User: The target is a DUF2591 domain-containing protein from Pseudomonas.

Target sequence: MSEMIEVKTADLIGAALDWAVAKAEGMRQHTPAGLKHVYWYSGDRCIGIHWQPSTNWSQGGQLIEKYAAMVRGYPNQMYDTLAIARVCCDGALSWSSGATPLIALCRAIAHTRLGKVVQVPKELAQQ

Starting minibinder sequence: MEKLSDEQLEIIKEMLPDLAGMSVDEIYEQIRKEMKELGEPFPENPTPNQLIYGAGKILEARQR

Structure prediction before any mutation:
Amino acid sequence: MSEMIEVKTADLIGAALDWAVAKAEGMRQHTPAGLKHVYWYSGDRCIGIHWQPSTNWSQGGQLIEKYAAMVRGYPNQMYDTLAIARVCCDGALSWSSGATPLIALCRAIAHTRLGKVVQVPKELAQQ
Amino acid sequence: MEKLSDEQLEIIKEMLPDLAGMSVDEIYEQIRKEMKELGEPFPENPTPNQLIYGAGKILEARQR
């Protein structure tokens, strides 16, 4: 197991953000007997080798429904591109922002489930 | 000059609850002020979308 480091949830991106969402969702990794790759699982359901909800719409889009989320992108902003997302969890609303709608959504999920800071493997945060 | 809709105002107030009691003009000025404090470039006369952009950047900074 690699060294864990603390990352502010609002700074999560890429593999570190995807990892944080996996932890928020209670997912686990396992290499089945006779196979060589590490697979992600949600309960007994095999997700596959890749969990990338912050960039893969087929994975991130399902989270929109689960969290009754709102996502909105602001393309062609004068200074930068920004998206915002709101998730509903246990009757409370949680907002986050990010460079894309999926990044904002995933940050909102991680923030509401895991809090303002998250422990992530160091190699995932060094990107 | 395009003005904030009621829906856009509600989004801003949900993201930044401390602004909920302010007038529209006060919200404009507060967001401009906080963007300046963050060192973020921001227009003097923002459109509604630019204002929501500013609110999102402020939210991001508050969550850091």

All structures here are computed, so every effect on binding is a prediction rather than a measurement.

What happens in the first round, with tyrosine in place of the binder's Arg64?

Expert: The modelled interface deteriorates sharply. Arg64, the binder's last residue, rests against target Asp11, forms a salt bridge with it, and hydrogen-bonds through its backbone to target Lys116. The tyrosine variant cannot be placed reliably on the target, so a poor fit for the bulky ring is only an inference. The starting design remains the incumbent.

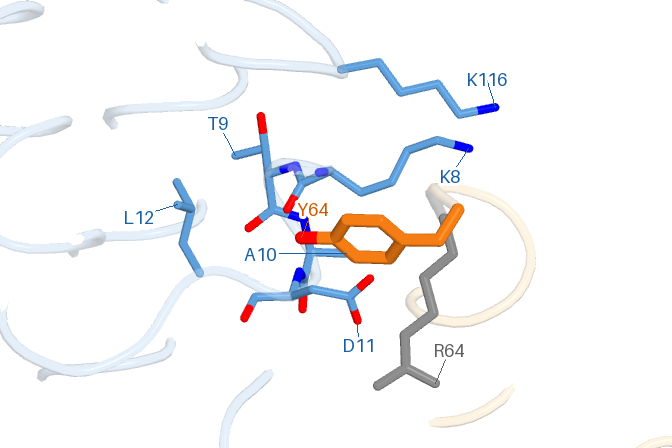
Tyrosine (orange) in place of Arg64 (gray), laid onto the earlier design's pose, with target residues including Asp11 and Lys116 in blue. Each close-up shows one of several predicted models, with close polar atoms joined by dashes; the text counts only contacts that most of the models share.

User: What about asparagine in place of Glu60?

Expert: This is expected to be a stronger binder, and it becomes the incumbent. In the binder's third helix, Glu60 forms a salt bridge with target Arg107, whereas Asn60 hydrogen-bonds to the backbone of target Ala10. A short, neutral amide may suit this spot because it costs less to withdraw from water than a carboxylate.

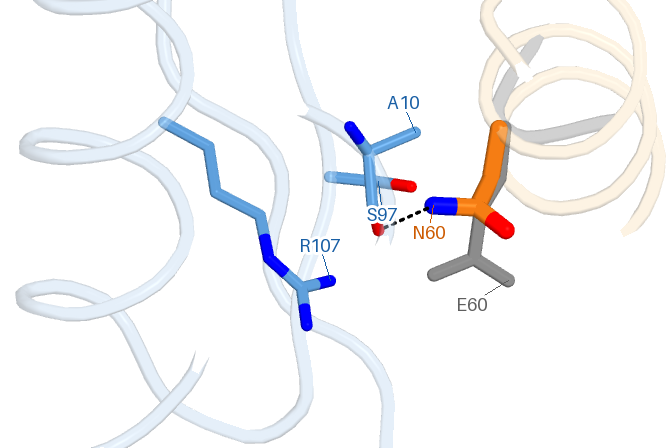
Asparagine in place of Glu60, with target Ala10, Ser97 and Arg107.

User: And alanine in place of Arg64?

Expert: It scores about level with the incumbent, which keeps Arg64. Alanine gives up the contacts with target Asp11, and its backbone bonds to target Lys8 instead of Lys116. Elsewhere, binder Glu7 gains a salt bridge to target Arg72. The arginine's own bridge therefore seems dispensable, or at least replaceable, and its loss alone is unlikely to explain the tyrosine result.

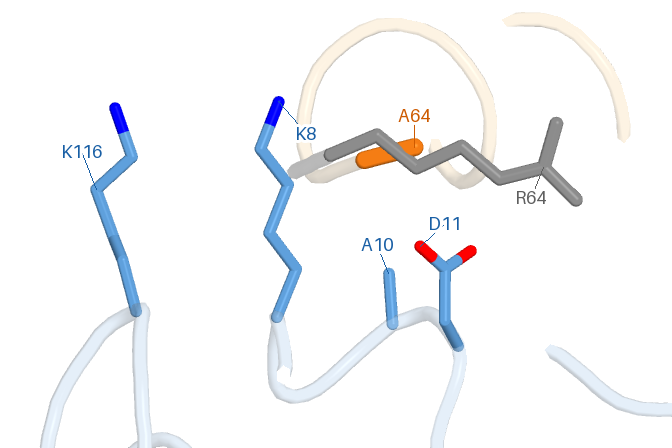
Alanine in place of Arg64, with target Lys8, Ala10, Asp11 and Lys116.

User: How does leucine in place of Met15 fare?

Expert: It scores below the incumbent and is dropped. Met15, in the binder's first helix, lies against target Ile84 and Trp95. With leucine, the binder's placement is too uncertain to describe new contacts. Both side chains are hydrophobic, but flexible, unbranched methionine may follow this surface more closely.

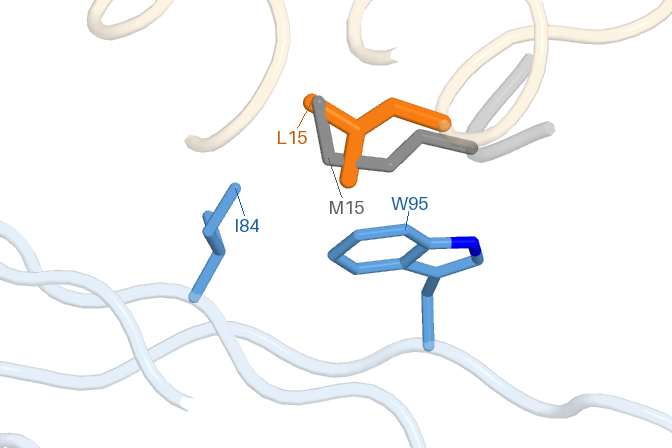
Leucine in place of Met15, with target Ile84 and Trp95.

User: What comes of leucine in place of Phe42 together with threonine in place of Ile52?

Expert: The modelled interface improves greatly, and both substitutions enter the incumbent. In the binder's loop, Phe42 only grazes target Tyr79, and Leu42 has no consistent partner. In the third helix, Thr52 sits against target Tyr74 just as isoleucine does.

Around them, binder Glu7 gains a salt bridge to target Arg72, and binder Tyr53 settles against target Gln77. However, binder Pro41 stops leaning on target Tyr79, and binder Glu40 comes near the similarly charged target Asp80. The binder may be seating itself a little differently, but this round cannot show which substitution is responsible.

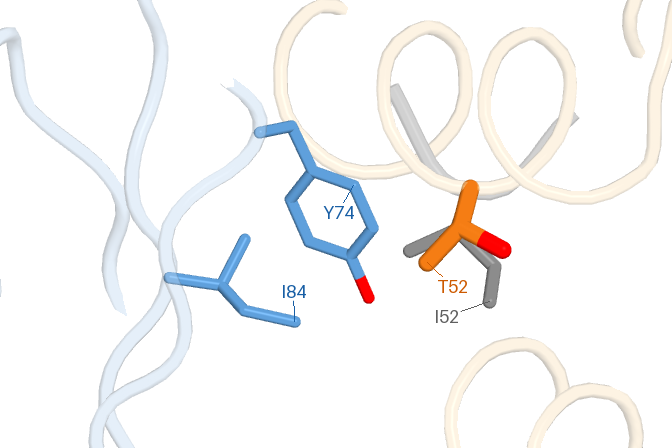
Threonine in place of Ile52, with target Tyr74 and Ile84.

User: What does lysine in place of Glu40 do?

Expert: It scores above the incumbent and takes over. Glutamate at this loop position holds a negative charge near target Asp80, while lysine lies against target Tyr79. The gain plausibly comes from turning a repulsive charge into a compatible one, with a long side chain that can rest on the ring.

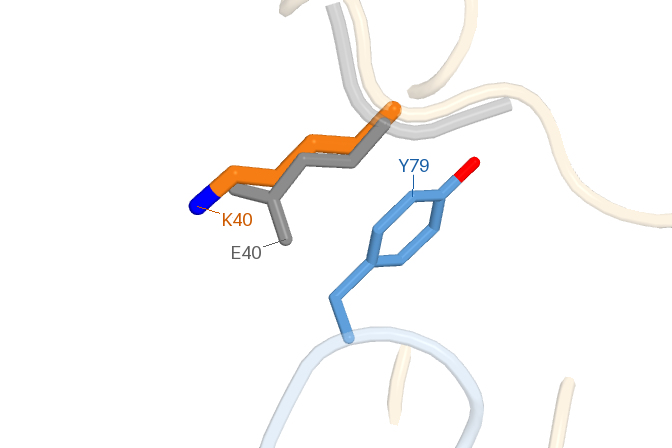
Lysine in place of Glu40, with target Tyr79.

User: How about isoleucine in place of Glu7, plus methionine in place of Leu59?

Expert: The pair is expected to give a much weaker binder, so neither is kept. In the first helix, Ile7 loses the salt bridge to target Arg72 and finds no lasting contact. In the third, Met59 covers target Trp95 and Ser96 as leucine does. Polar contacts rearrange too: binder Lys40 gains a bridge to target Asp80, for example, while binder Gly56 loses its backbone bond to target Ser97. The missing Glu7 bridge is a reasonable suspect, but either substitution could contribute.

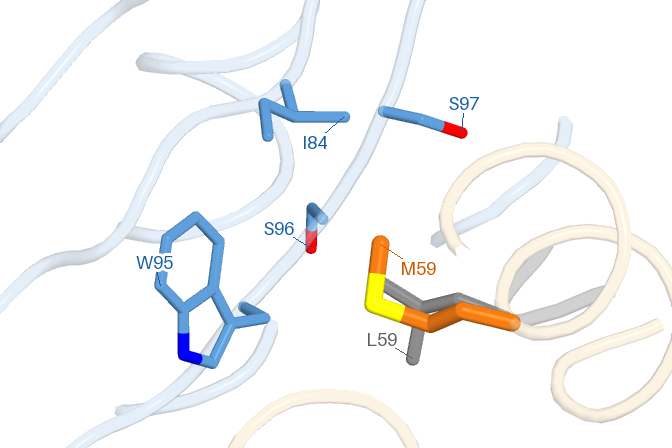
Methionine in place of Leu59, with target Ile84, Trp95, Ser96 and Ser97.

User: And leucine in place of Lys57, with glutamate in place of Gln63?

Expert: The modelled interface deteriorates, and the incumbent stands. Both positions are in the third helix. Leu57 still touches target Leu82 but cannot form lysine's salt bridge to target Asp80. Glu63 loses glutamine's hydrogen bond to the backbone of target Trp95 and merely brushes target Lys8, Ala10 and Lys116. New polar contacts from binder Lys40, Asn49 and Thr52 apparently do not compensate, though the cost cannot be divided between the substitutions.

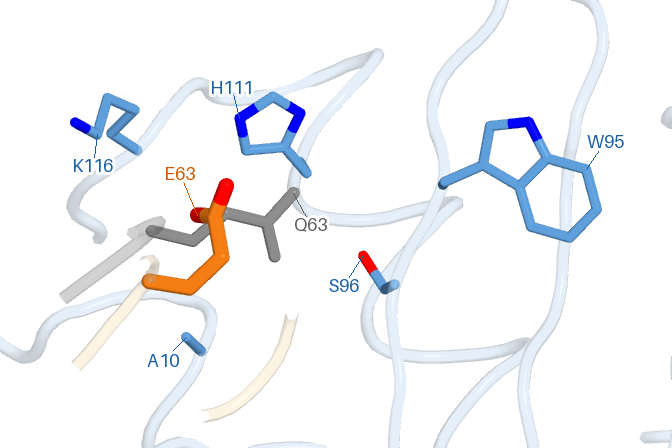
Glutamate in place of Gln63, with target Ala10, Trp95, His111 and Lys116.

User: What follows from arginine in place of Gly56?

Expert: The variant scores far below the incumbent and is discarded. Gly56, in the third helix, makes a backbone hydrogen bond to target Ser97. With arginine, no dependable bound arrangement emerges. The helix probably passes so close to the target here that a long side chain has nowhere to go.

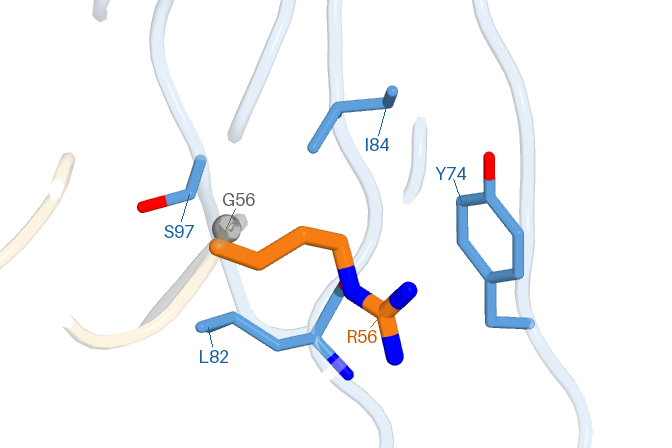
Arginine in place of Gly56, with target Tyr74, Leu82, Ile84 and Ser97.

User: What about phenylalanine in place of Met15 and serine in place of Asn49?

Expert: A much weaker binder is expected, and both are dropped. Phe15 retains the contacts with target Ile84 and Trp95, but Ser49, in the third helix, loses asparagine's contact with target Tyr74. Among other shifts, binder Glu14 loses its hydrogen bond to target Trp95. The rigid ring may disturb its neighbours, serine may be too short, or both.

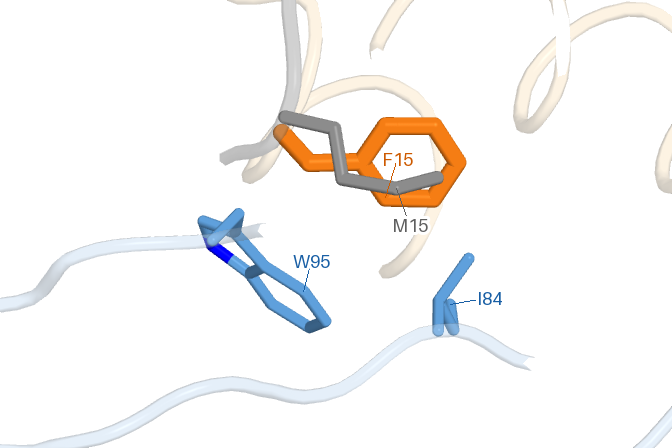
Phenylalanine in place of Met15, with target Ile84 and Trp95.

User: How does methionine in place of Lys57 compare?

Expert: It scores below the incumbent, so lysine stays. Methionine preserves the contact with target Leu82 but loses the salt bridge to target Asp80. Binder Tyr53 also moves its hydrogen bond from that aspartate's side chain to its backbone, and loses the bond to target Gln77. This suggests that lysine's charged tip supplies something a hydrophobic chain alone cannot.

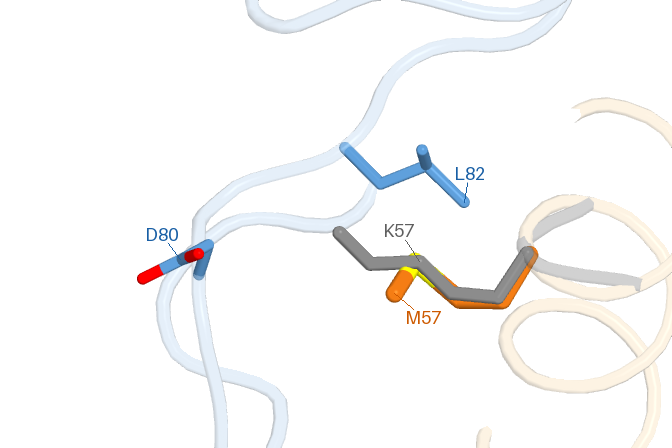
Methionine in place of Lys57, with target Asp80 and Leu82.

User: And asparagine in place of Lys40?

Expert: The modelled interface deteriorates, and Lys40 is retained. Asparagine still lies against target Tyr79, while binder Ile11 gains contact with target Met70 and binder Asn49 bonds to target Arg72. These contacts do not explain the decline, though losing a positive charge near target Asp80 might.

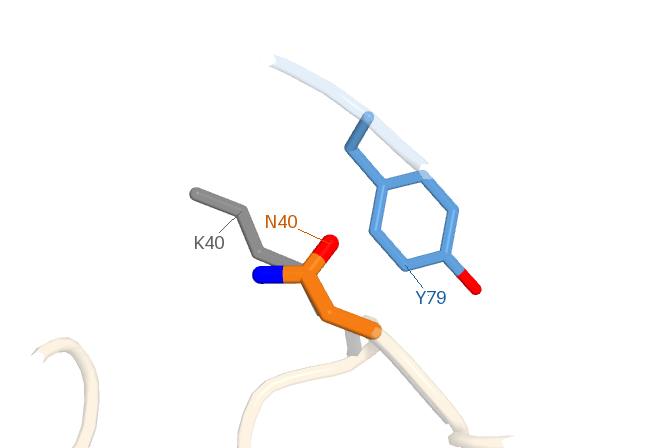
Asparagine in place of Lys40, with target Tyr79.

User: What happens with aspartate in place of Ile11 and serine in place of Gly56?

Expert: This design scores far below the incumbent and goes no further. In the incumbent, Ile11 of the first helix rests on target Trp95, and Gly56 bonds to target Ser97. The variant has no trustworthy placement. A charge against a hydrophobic surface and crowding at the glycine site are both plausible causes, which this round cannot separate.

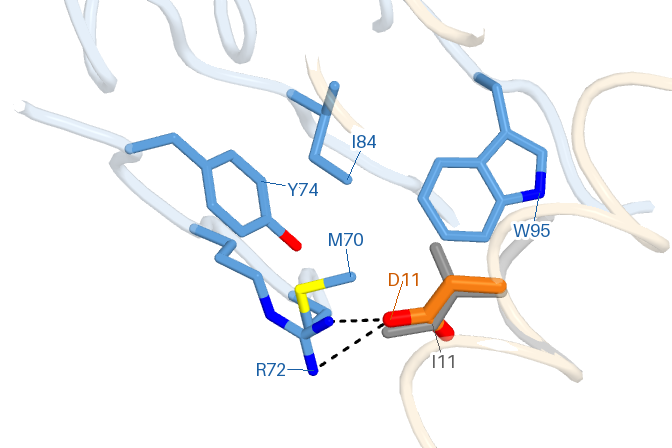
Aspartate in place of Ile11, with target Met70, Arg72, Ile84 and Trp95.

User: What about valine in place of Lys40?

Expert: It is expected to be a weaker binder, so the incumbent holds. Valine also touches target Tyr79, but binder Tyr53 loses its bond to target Gln77, and binder Arg64 no longer presses against target Asp11. Since asparagine and valine both reach the ring, lysine's advantage probably lies in its charge or length.

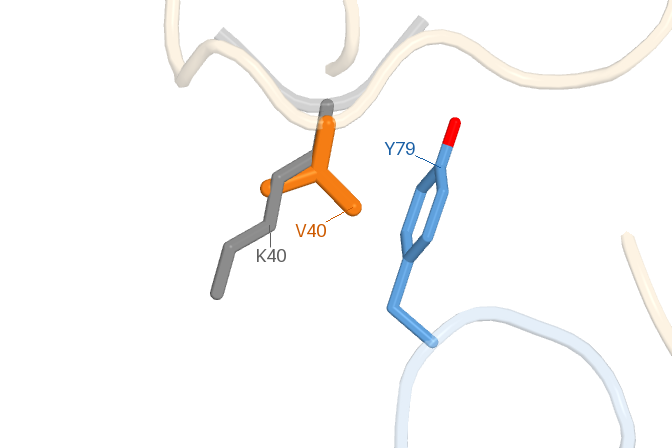
Valine in place of Lys40, with target Tyr79.

User: And phenylalanine in place of Leu42, restoring the starting residue?

Expert: The modelled interface is essentially unchanged, and Leu42 stays. Leucine only skims target Met78, and phenylalanine makes fuller contact with it to no evident benefit. Because this reversal is neutral, the earlier paired gain probably owes most to threonine at position 52.

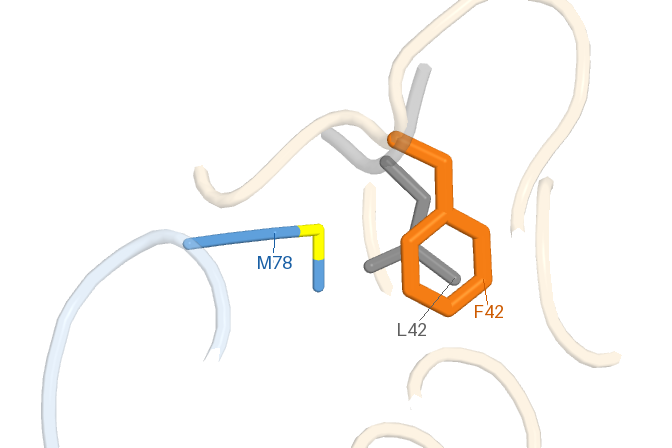
Phenylalanine in place of Leu42, with target Met78.

User: How does glutamate in place of Arg64 fare?

Expert: It scores far below the incumbent and is set aside. The salt bridge and close contact with target Asp11 vanish, leaving only a glancing touch on target Lys116. Alanine loses that bridge without penalty, so the likelier problem is the added negative charge near the target's aspartate.

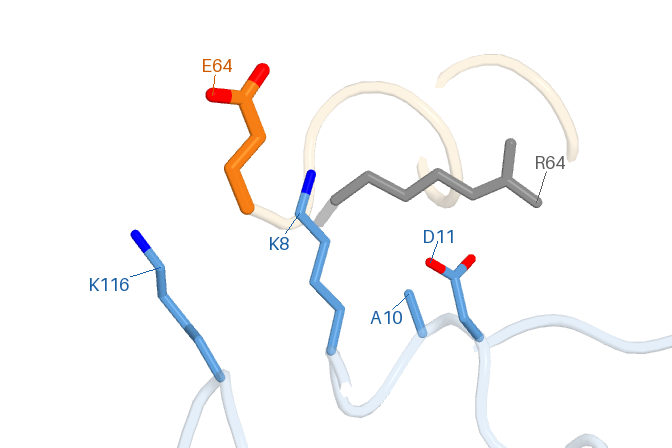
Glutamate in place of Arg64, with target Lys8, Ala10, Asp11 and Lys116.

User: What of valine in place of Met15, along with phenylalanine in place of Gln63?

Expert: The modelled interface deteriorates greatly, and neither is adopted. The shorter Val15 reaches target Trp95 but no longer Ile84. Phe63 trades the hydrogen bond to target Trp95's backbone for contact with target His111. Either loss could matter, and their shares are unknown.

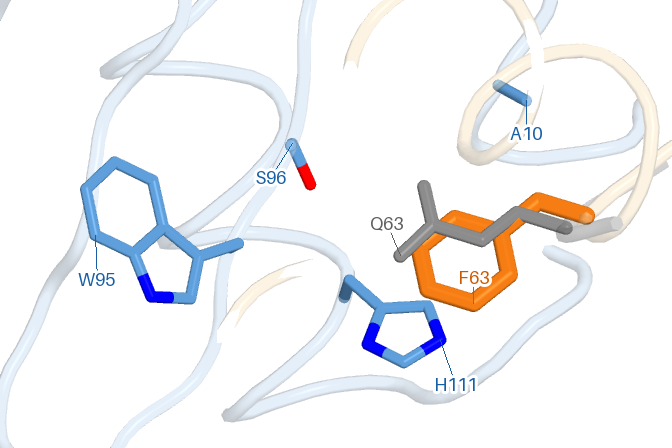
Phenylalanine in place of Gln63, with target Ala10, Trp95, Ser96 and His111.

User: What does arginine in place of Glu14 do?

Expert: It is expected to make a far weaker binder, so glutamate remains. From the first helix, Glu14 forms a salt bridge with target Arg86 and both touches and hydrogen-bonds to target Trp95. Arginine still lies against the tryptophan but loses both polar interactions, and it probably repels the target's arginine.

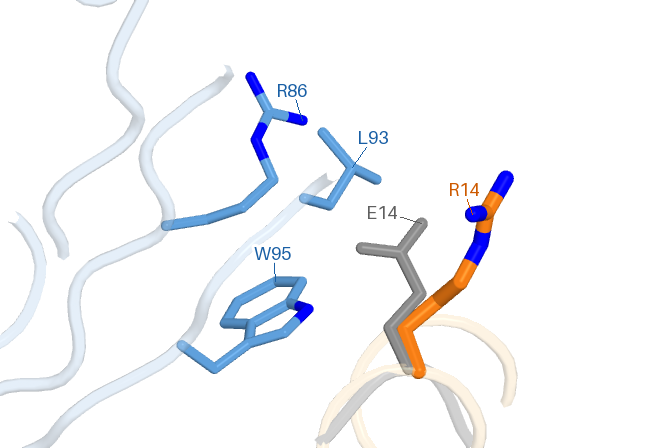
Arginine in place of Glu14, with target Arg86, Leu93 and Trp95.

User: And aspartate in place of Pro41?

Expert: That scores below the incumbent, which keeps proline. Both residues hydrogen-bond through their backbone to target Tyr79, although the variant loses the bond from binder Tyr53 to target Gln77. The local contact offers no explanation. Proline may stiffen the loop usefully, or an acid may be unwelcome near target Asp80.

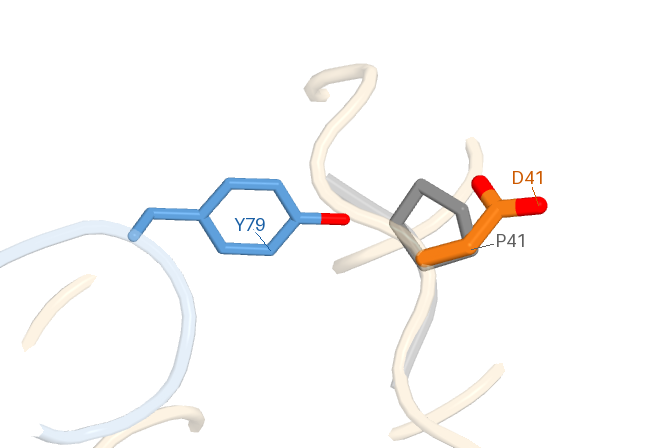
Aspartate in place of Pro41, with target Tyr79.

User: Which design is best overall?

Expert: It is the incumbent from the sixth round, which scores far above the start. It carries lysine in place of Glu40, leucine in place of Phe42, threonine in place of Ile52 and asparagine in place of Glu60, and its interface is predicted with confidence.

Final sequence: MEKLSDEQLEIIKEMLPDLAGMSVDEIYEQIRKEMKELGKPLPENPTPNQLTYGAGKILNARQR

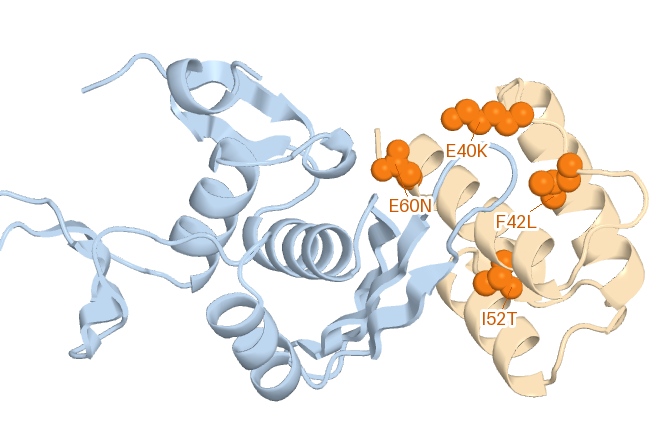
The whole final complex, with the target pale blue, the binder pale orange and the side chains that differ from the start as orange spheres.

User: What does this target want from a binder?

Expert: The predictions favor hydrophobic cover for target Trp95, supplied by binder Ile11, Met15 and Leu59, with the flexible methionine also reaching target Ile84. Beside that patch they favor matched charges: binder Glu14 opposite target Arg86 and, less certainly, binder Glu7 opposite target Arg72. Near target Tyr79 and Asp80, they prefer lysine at binder positions 40 and 57 and proline at 41.

Along the binder's third helix, they favor glycine at 56, neutral asparagine at 60 and probably threonine at 52, against target Tyr74. Binder Tyr53 and Gln63 add hydrogen bonds, though no round isolates their worth. Binder position 42 accepts leucine or phenylalanine, and position 64 accepts arginine or alanine.

The binder choices to avoid, on these predictions, are a positive charge at 14, a large side chain at 56, acids at 40, 41 or 64, tyrosine at 64, neutral replacements for Lys40 or Lys57, and even the seemingly mild leucine at 15.